# Fitting a helical minibinder to a loop of futalosine hydrolase

An exposed loop rich in proline is an awkward thing to grip. Its nonpolar side chains call for close packing, while its backbone has polar groups that must either stay in water or find hydrogen-bond partners. This site on futalosine hydrolase from Bacteroidota combines such a loop with both ends of the protein chain, and a 65-residue minibinder has to accommodate them together.

Target sequence: MSILIVSSTIKEILQLIDKYDFKQITNHIYQCNEITILISGIGIHNISLHTTKQISKKKYDLVINAGIAGSFSQEFQLGEIANVTSDCFADLGIEDGDEFKSLFDCELVSKNEFPFTNGYILNKSILPFPIQANSASAITVNTVSGNGATIKFRKKKYNPDIESMEGAGFAFVCEHFNQPYIQIRSVSNMIDVRSNQEWNFDLAVEKLNSFLSKLLF

Starting binder: DDDDDEEEIEKLQRKSLKVVRKYRDTGDRNILLEFIEEVKKYKKKSKNKKYMKEFVENLEKILKQ

Predicted structure:
């Protein structure tokens, strides 16, 4: 049972590391038995690079992207766990006047070119057991939603449950490697204009680490 | 009672990871077949019938790969 957990920051996964006395192998890699934790860094570029390097070196039975996310949806409240089964690169495109057009809207990339199905990366992994968390659709962005126009546009165009900065990059890599994977996100904030956002980072991290503890230990 | 069912499901989930790894490493179909029967047996006891059905189906899909 060889598992890789990829988290963007150590703060997101530190509770699991401490609870099970993971040994630090490098500045970015922790190990306990057959479970490896990789701290990739924030953003699509970091998670894509470091996940690729790691799964090129060793074959894993399952790779888990574990992190926090913002929620657009009352179905996913602060501290709730989302099993992300759909993701996309929501802000990868072109501004044309006041309109954003995705790479697919502009036909620069076919919306059905592997690994995309209608512009989304759908997780088709066959897992040994069903994940005990509600399935969620996600978008991945380089600039998190924080103003009314951006929030309204992203909700209308994608109808997402949650938003992260890494998920689609992680999924893209795993699909290219035919690597079984899951993306687990704990809700740290309810997406709104910055002055109105409800935040609970500590609750989200606690719930994320508790979920992983039950899943793996 | 509900806590007992959840705990047993979690144990089966963790065991499934080990069993599937061993099946994939050895090609020994009996290891996976025996575990599928164990999960089916617990399915009869569990209150989470829909979840346990999907659990069995996932394992059966792996066996067919």
């Amino acid at each position: 049972m060889s598992i890789l957990i990829v988290s963007s920051t150590i703060k997101e996964i530190l509770q699991l590391i401490d609870k099970y006395d993971f040994k630090q192998i490098t500045n970015h890699i922790y190990q306990c038995n057959e479970i490896t934790i990789l701290i990739s860094g924030i953003g699509i570029h970091n998670i894509s690079l470091h996940t690729t390097k790691q799964i090129s070196k060793k074959k894993y039975d399952l790779v888990i992207n574990a992190g926090i996310a913002g929620s657009f949806s009352q179905e996913f409240q602060l501290g709730e766990i989302a099993n992300v089964t759909s993701d996309c690169f929501a802000d990868l495109g072109i501004e044309d006047g006041d309109e954003f057009k995705s790479l697919f809207d502009c036909e620069l990339v076919s919306k059905n070119e592997f690994p995309f199905t209608n512009g989304y990366i759908l997780n088709k992994s066959i897992l040994p057991f069903p994940i005990q968390a509600n399935s969620a659709s996600a978008i991945t962005v380089n600039t998190v939603s924080g103003n009314g126009a951006t929030i309204k546009f992203r909700k209308k165009k994608y109808n997402p449950d949650i938003e992260s900065m890494e998920g689609a990059g992680f999924a893209f890599v795993c699909e290219h490697f035919n690597q079984p994977y899951i993306q687990i996100r704990s809700v740290s904030n309810m997406i709104d204009v910055r002055s109105n956002q409800e935040w609970n980072f500590d609750l989200a991290v606690e719930k994320l680490n508790s979920f992983l503890s039950k899943l793996l230990f | 009672d509900d806590d007992d069912d959840e705990e047993e499901i979690e144990k089966l989930q963790r065991k499934s990871l080990k069993v599937v790894r061993k099946y994939r490493d050895t090609g020994d179909r009996n290891i996976l077949l025996e575990f599928i029967e164990e999960v089916k047996k617990y399915k009869k006891k569990s209150k989470n019938k829909k979840y346990m059905k999907e659990f069995v189906e996932n394992l059966e899909k792996i066996l067919k790969q």

All structures and binding changes here are computed by a predictive model, and none is measured. Each step modifies the running best, the most favorably predicted design so far, and is compared with it.

## The loop around the target's Pro128

At the start, binder helices 1 and 3 both meet the target's loop from Ile126 to Gln132. Helix 1 also reaches the target's Met1, Asp61 and C-terminus.

Step 1. The interaction made by the p.Leu59Ile variant is predicted to keep the strength of the running best. In binder helix 3, leucine and isoleucine both rest against the target's Pro128. They have the same size and nonpolar character, so this contact seems to tolerate a shifted branch point. Leu59 stays.

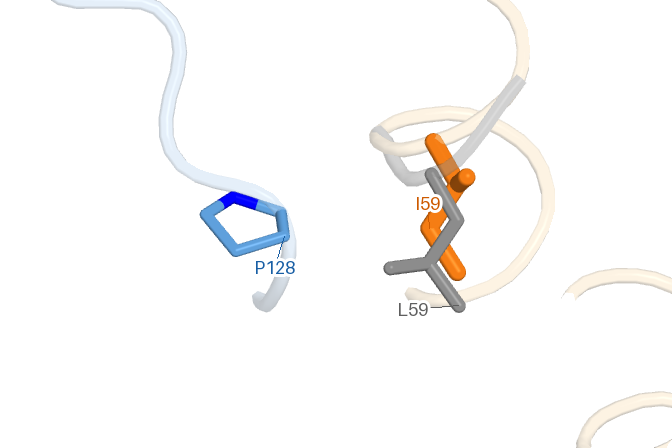
The binder's p.Leu59Ile beside target Pro128, with the old side chain in gray, the new one in orange and target residues in blue. Each close-up shows one of several predicted models, with close polar atoms joined by dashes; the text follows the consensus of the predictions, so the two can differ.

Step 2. With p.Ser16Leu in place, modeled binding is far weaker than for the running best. Ser16, in binder helix 1, only grazes the target's Pro128 and Phe129. Leucine might seem a good match for these nonpolar rings, but the model finds no reliable placement for the variant. There may simply be too little room, and the mutation is dropped.

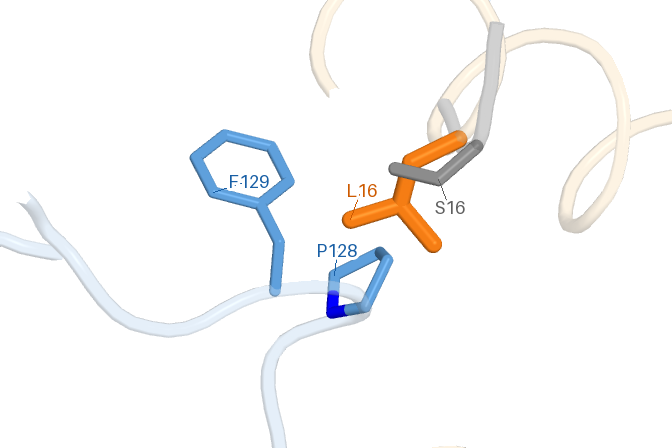
The p.Ser16Leu variant laid onto the earlier design's pose, with target Pro128 and Phe129.

Step 3. Trying p.Ser16Gly makes binding drop, per the model. Glycine remains marginally in touch with the target's Pro128 and loses the slight contact with Phe129. It offers no side chain for packing and tends to destabilize helices, either of which could account for the loss. Ser16 is retained.

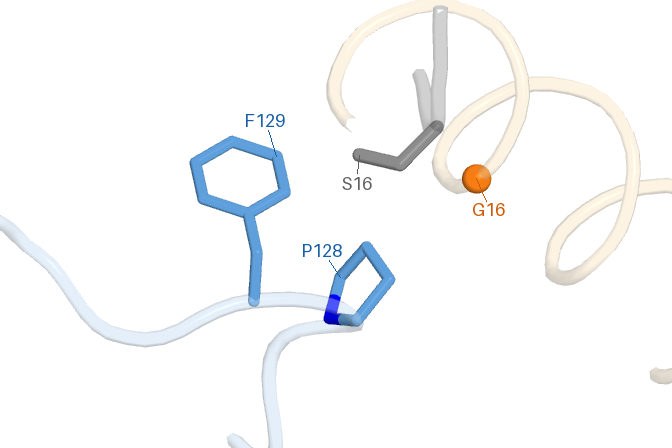
The binder's p.Ser16Gly near target Pro128 and Phe129.

Step 4. In the prediction, p.Ile62Val renders the binder neither more nor less potent at binding the target. Ile62, in binder helix 3, lies against the target's Ile126 and Pro128, whereas the shorter valine only brushes that stretch. Meanwhile, the binder's Asn58 gains loop contacts, including a hydrogen bond to the target's Phe129 backbone, which may compensate. The running best is unchanged.

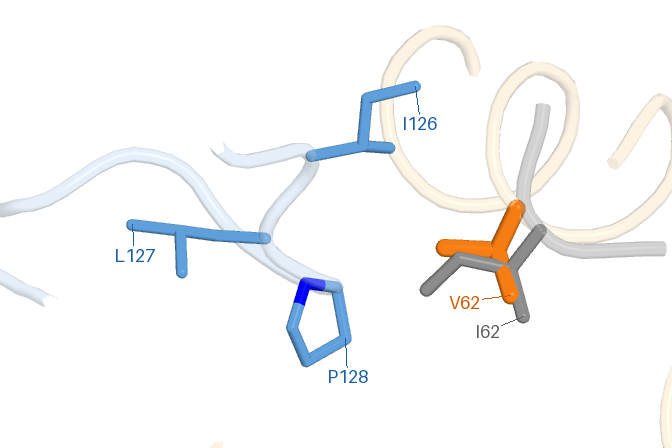
The binder's p.Ile62Val with target Ile126, Leu127 and Pro128.

Step 5. Modeled next is p.Tyr51Leu, and it appears to impair binding severely. Tyr51, in binder helix 3, presses against the target's Pro130 and Gln132 and hydrogen-bonds to the Pro130 backbone. Leucine keeps the packing but has no hydroxyl to make that bond. The binder's Gln13 and Ser16 pick up bonds to the loop backbone while other contacts disappear, suggesting that tyrosine helps set how the binder sits. Tyr51 stays.

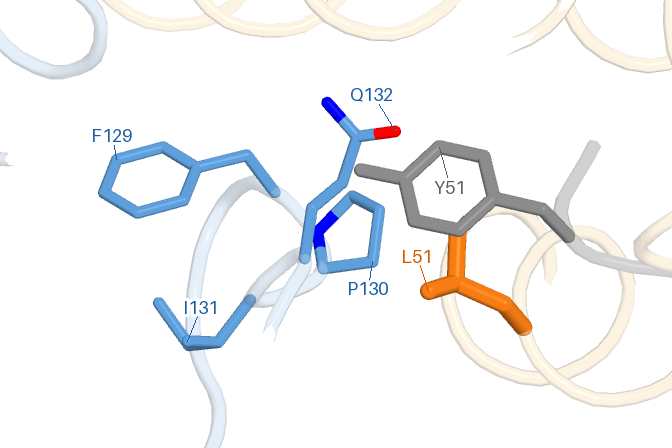
The binder's p.Tyr51Leu with target Phe129, Pro130, Ile131 and Gln132.

## Helix 1 and the target's C-terminus

Step 6. The computed verdict on p.Glu10Tyr is improved binding. The binder's Glu10 hardly reaches the target's Lys214, whereas tyrosine lies against Lys214, Leu215 and Gln132. The binder's Arg14 also gains contact with target Leu215. Lysine has a long hydrocarbon stem beneath its charge, and an uncharged neighbor may settle against that stem more readily than glutamate does. This variant becomes the running best.

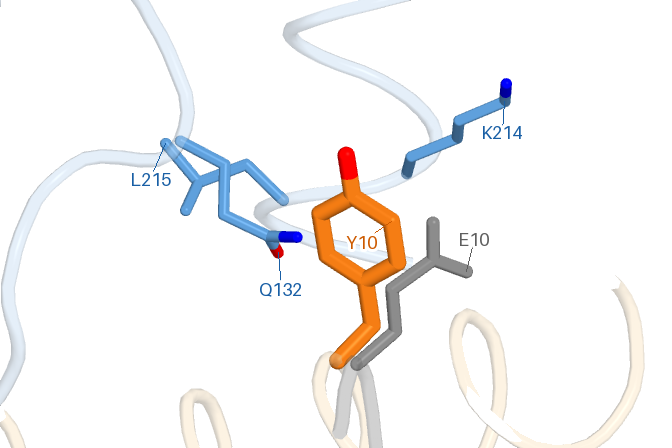
The binder's p.Glu10Tyr with target Gln132, Lys214 and Leu215.

Step 7. The interaction made by the p.Arg14Ile variant loses a great deal of predicted strength against the running best. The binder's Arg14 hydrogen-bonds to the target's Lys214 backbone and stretches along Leu215, Leu216 and Phe217. Isoleucine gives up all of this and contacts target Met1 instead. Although these neighbors are largely nonpolar, engaging them seems to take arginine's reach and hydrogen-bonding tip. Arg14 is kept.

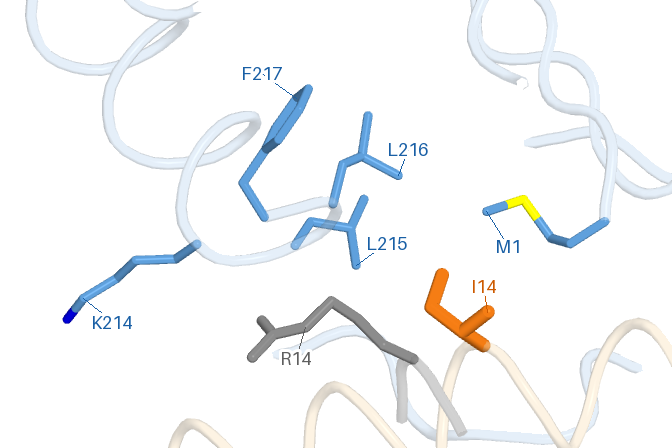
The binder's p.Arg14Ile with target Met1 and Lys214 through Phe217.

Step 8. With p.Glu6Arg in place, binding is expected to be weaker than for the running best. The binder's Glu6 forms a salt bridge with the target's Lys214, while arginine merely skims target Gln132. The binder's Arg14 also loses its packing against target Leu215 and Leu216. Placing a positive charge near the lysine may unsettle this end of the helix, and the mutation is set aside.

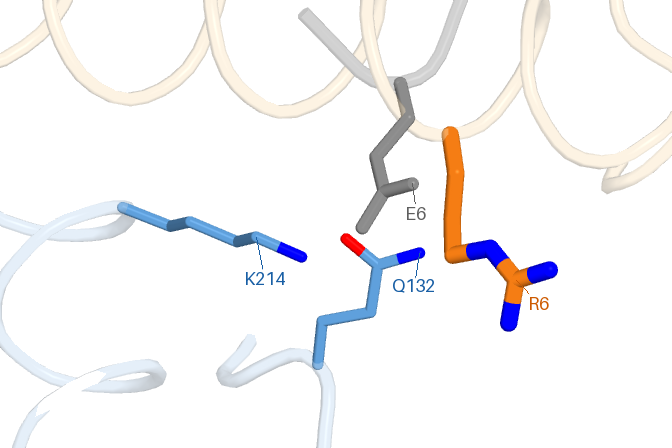
The binder's p.Glu6Arg with target Gln132 and Lys214.

## The flanks at the target's Ile126 and Gln132

Step 9. When p.Ile62Leu is tried, the model's estimate of binding falls. In the current design, the binder's Ile62 contacts the target's Pro128, and leucine reaches both Pro128 and Ile126. That added contact does not explain the decline. Across the interface, however, the binder's Gln13 loses its hydrogen bond to target Gln132, so leucine's different shape may shift the fit. Ile62 remains.

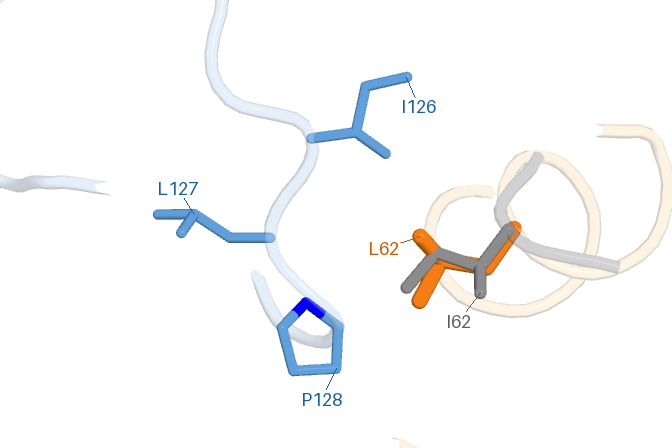
The binder's p.Ile62Leu with target Ile126, Leu127 and Pro128.

Step 10. The mutation p.Glu6Gln renders the binder more potent in predicted binding. Binder position 6 trades its salt bridge with the target's Lys214 for a hydrogen bond to Gln132, which the binder's Tyr10 stops touching. Since both glutamine and arginine give up the salt bridge, its loss alone is unlikely to explain step 8. An exposed salt bridge is often worth little, and a neutral amide may suit this spot better than either charge. This is the new running best.

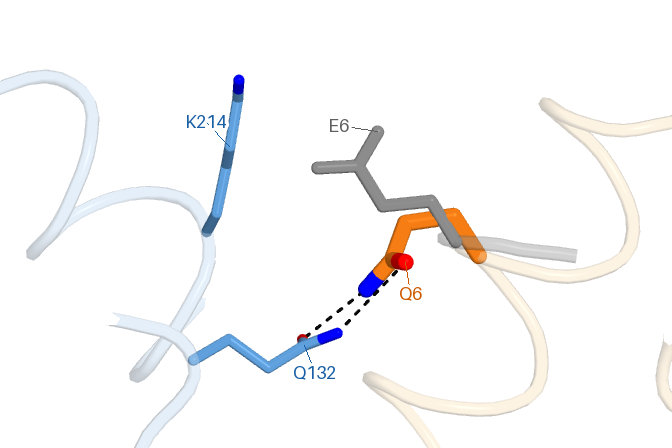
The binder's p.Glu6Gln with target Gln132 and Lys214.

Step 11. Here p.Ile62Val is modeled again, now alongside Tyr10 and Gln6, and it appears to leave binding unaffected. As before, valine loosens the binder's contact with target Ile126 and Pro128, while binder Asn58 gains a hydrogen bond to the target's Phe129 backbone. Valine and isoleucine both branch next to the backbone, unlike leucine, so shape may matter more than size here. The mutation is not carried forward.

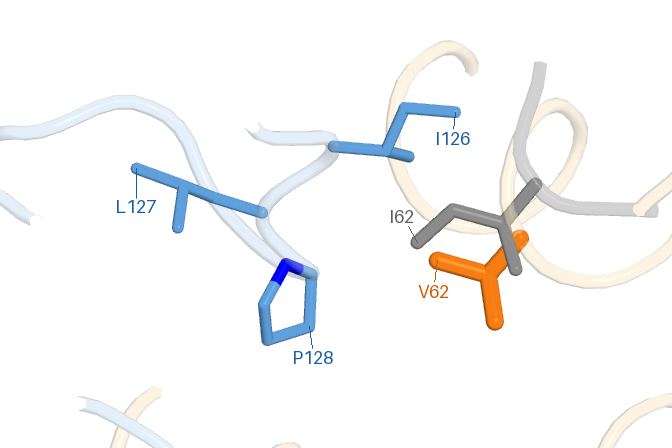
The second p.Ile62Val variant with target Ile126, Leu127 and Pro128.

Step 12. The predicted verdict on p.Gln65Glu is essentially unchanged binding. The binder's last residue lies beyond helix 3 and leans on the target's Ile126 as either glutamine or glutamate. The two are nearly identical in shape, and the added charge can probably remain in water. Gln65 stays.

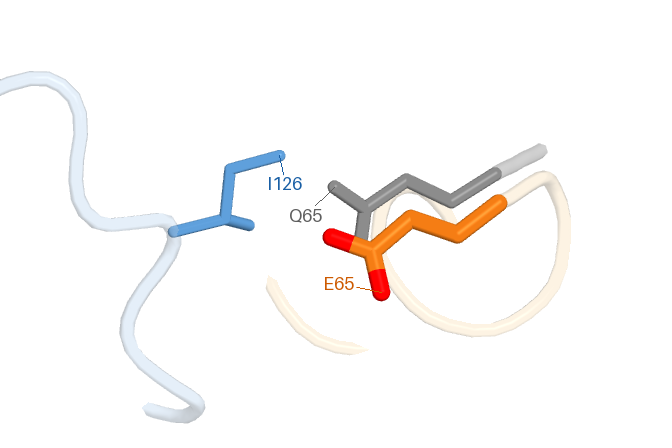
The binder's p.Gln65Glu beside target Ile126.

## The contact faces of helices 1 and 3

Step 13. The interaction made by the variant combining p.Ser16Ala, p.Arg21His and p.Asn58Ala gains predicted strength over the running best. The binder's Ala16 packs against target Phe129, which serine only grazed. Alanine is small and favors helices, consistent with the poor showing of both leucine and glycine here.

The binder's His21 replaces arginine's salt bridge to target Asp61 with a hydrogen bond, and also packs against target Met1 and bonds to its backbone. The binder's Ala58 gives up asparagine's hydrogen bond to the target's Leu127 backbone and sits only lightly on the loop. Because the three mutations arrive together, none can be credited individually. All three enter the running best.

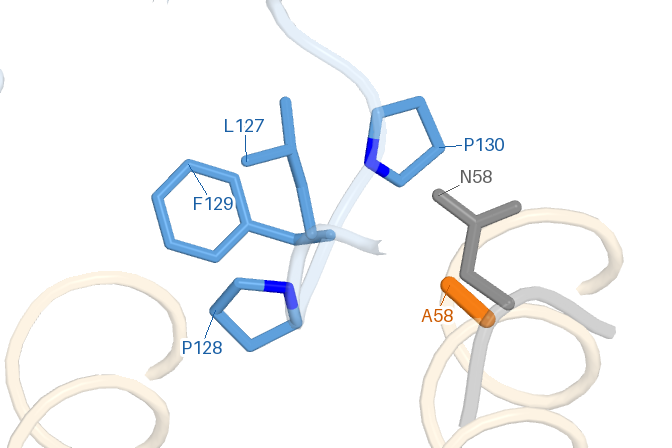
The binder's p.Asn58Ala with target Leu127, Pro128, Phe129 and Pro130.

Step 14. With p.Arg14Asp in place, computed binding is much weaker than for the running best. Aspartate scarcely reaches the target's Leu216, so the binder loses arginine's bond to the Lys214 backbone and its packing along the final residues. Aspartate is short, negative and unable to donate that hydrogen bond. Together with the isoleucine result, this points to a need for both length and a donor. Arg14 stays.

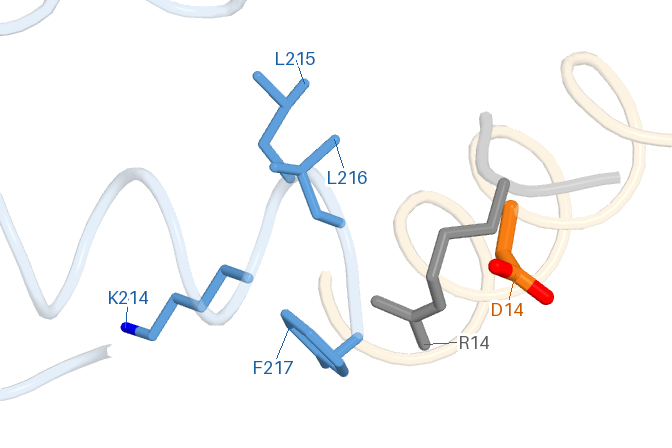
The binder's p.Arg14Asp with target Lys214, Leu215, Leu216 and Phe217.

Step 15. On trying p.Glu54Gly, binding holds steady, per the model. By now Glu54, in binder helix 3, has only a glancing contact with the target's Pro130, and glycine has the same. The side chain seems to contribute little to the interface. Glu54 is retained.

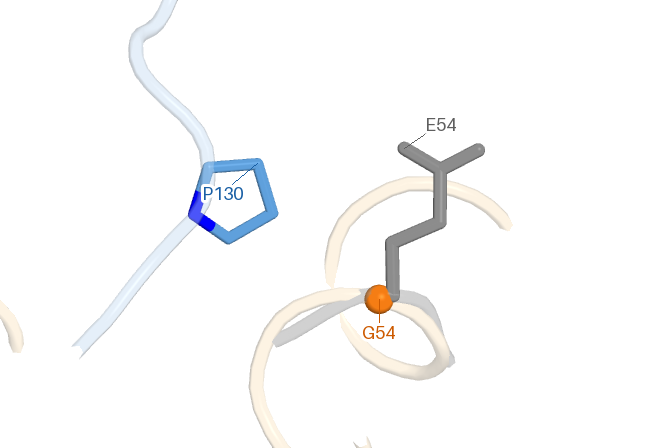
The binder's p.Glu54Gly near target Pro130.

Step 16. According to the prediction, p.Tyr10Gln leaves the binder about as potent at binding the target. The binder's Tyr10 now packs only against the target's Lys214, and glutamine does likewise. The aromatic ring therefore looks dispensable in this design, where an uncharged side chain long enough to meet the lysine may suffice. Tyr10 stays.

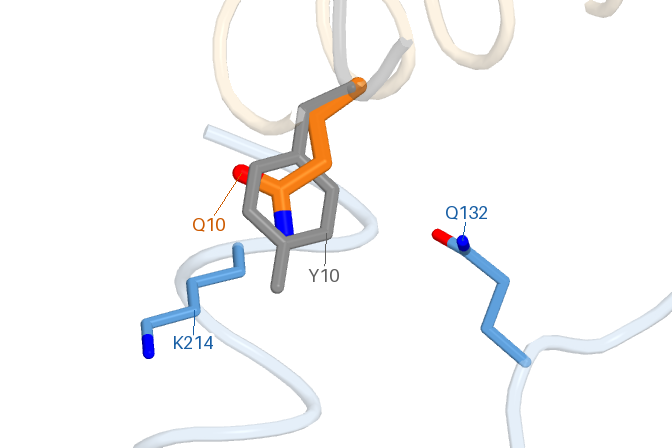
The binder's p.Tyr10Gln with target Gln132 and Lys214.

## The interface as a whole

The best design overall comes from step 13 and carries p.Glu6Gln, p.Glu10Tyr, p.Ser16Ala, p.Arg21His and p.Asn58Ala. It is predicted to bind far better than the starting design, and the model is confident in its interface.

Final binder: DDDDDQEEIYKLQRKALKVVHKYRDTGDRNILLEFIEEVKKYKKKSKNKKYMKEFVEALEKILKQ

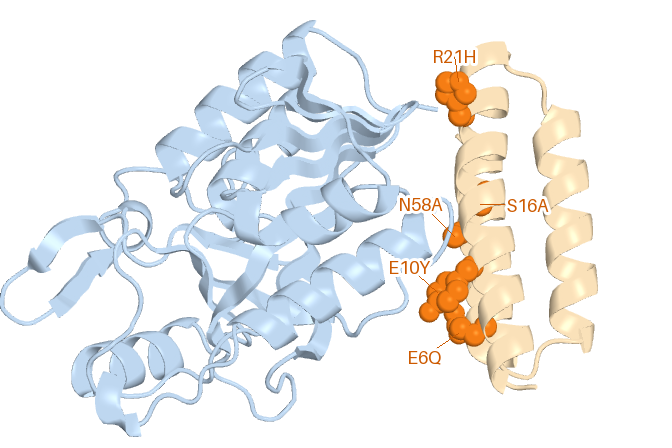
The whole final complex, with the target in pale blue, the binder in pale orange and side chains that differ from the start as orange spheres.

The predictions favor nonpolar packing around the target's Pro128 and Phe129, supplied by binder Ala16, Leu17, Val20, Phe55, Leu59 and Ile62, and flanked by side chains that bond to the target's backbone. The clearest of these are binder Arg14, reaching target Lys214, and binder Tyr51, reaching target Pro130. Both combine substantial packing with a hydrogen-bond donor.

Near the target's Gln132 and Lys214, the predictions favor uncharged polar residues: glutamine at binder position 6, and tyrosine or glutamine at 10. Binder position 16 seems to need a small side chain, and 62 accepts isoleucine or valine. His21 and Ala58 are supported only in combination with Ala16, while binder positions 54 and 65 tolerate the changes tried.

The modeled results argue most strongly against bulk at binder position 16, shorter side chains without a donor at 14, and leucine at 51. They also disfavor glycine at 16, arginine at 6 and leucine at 62.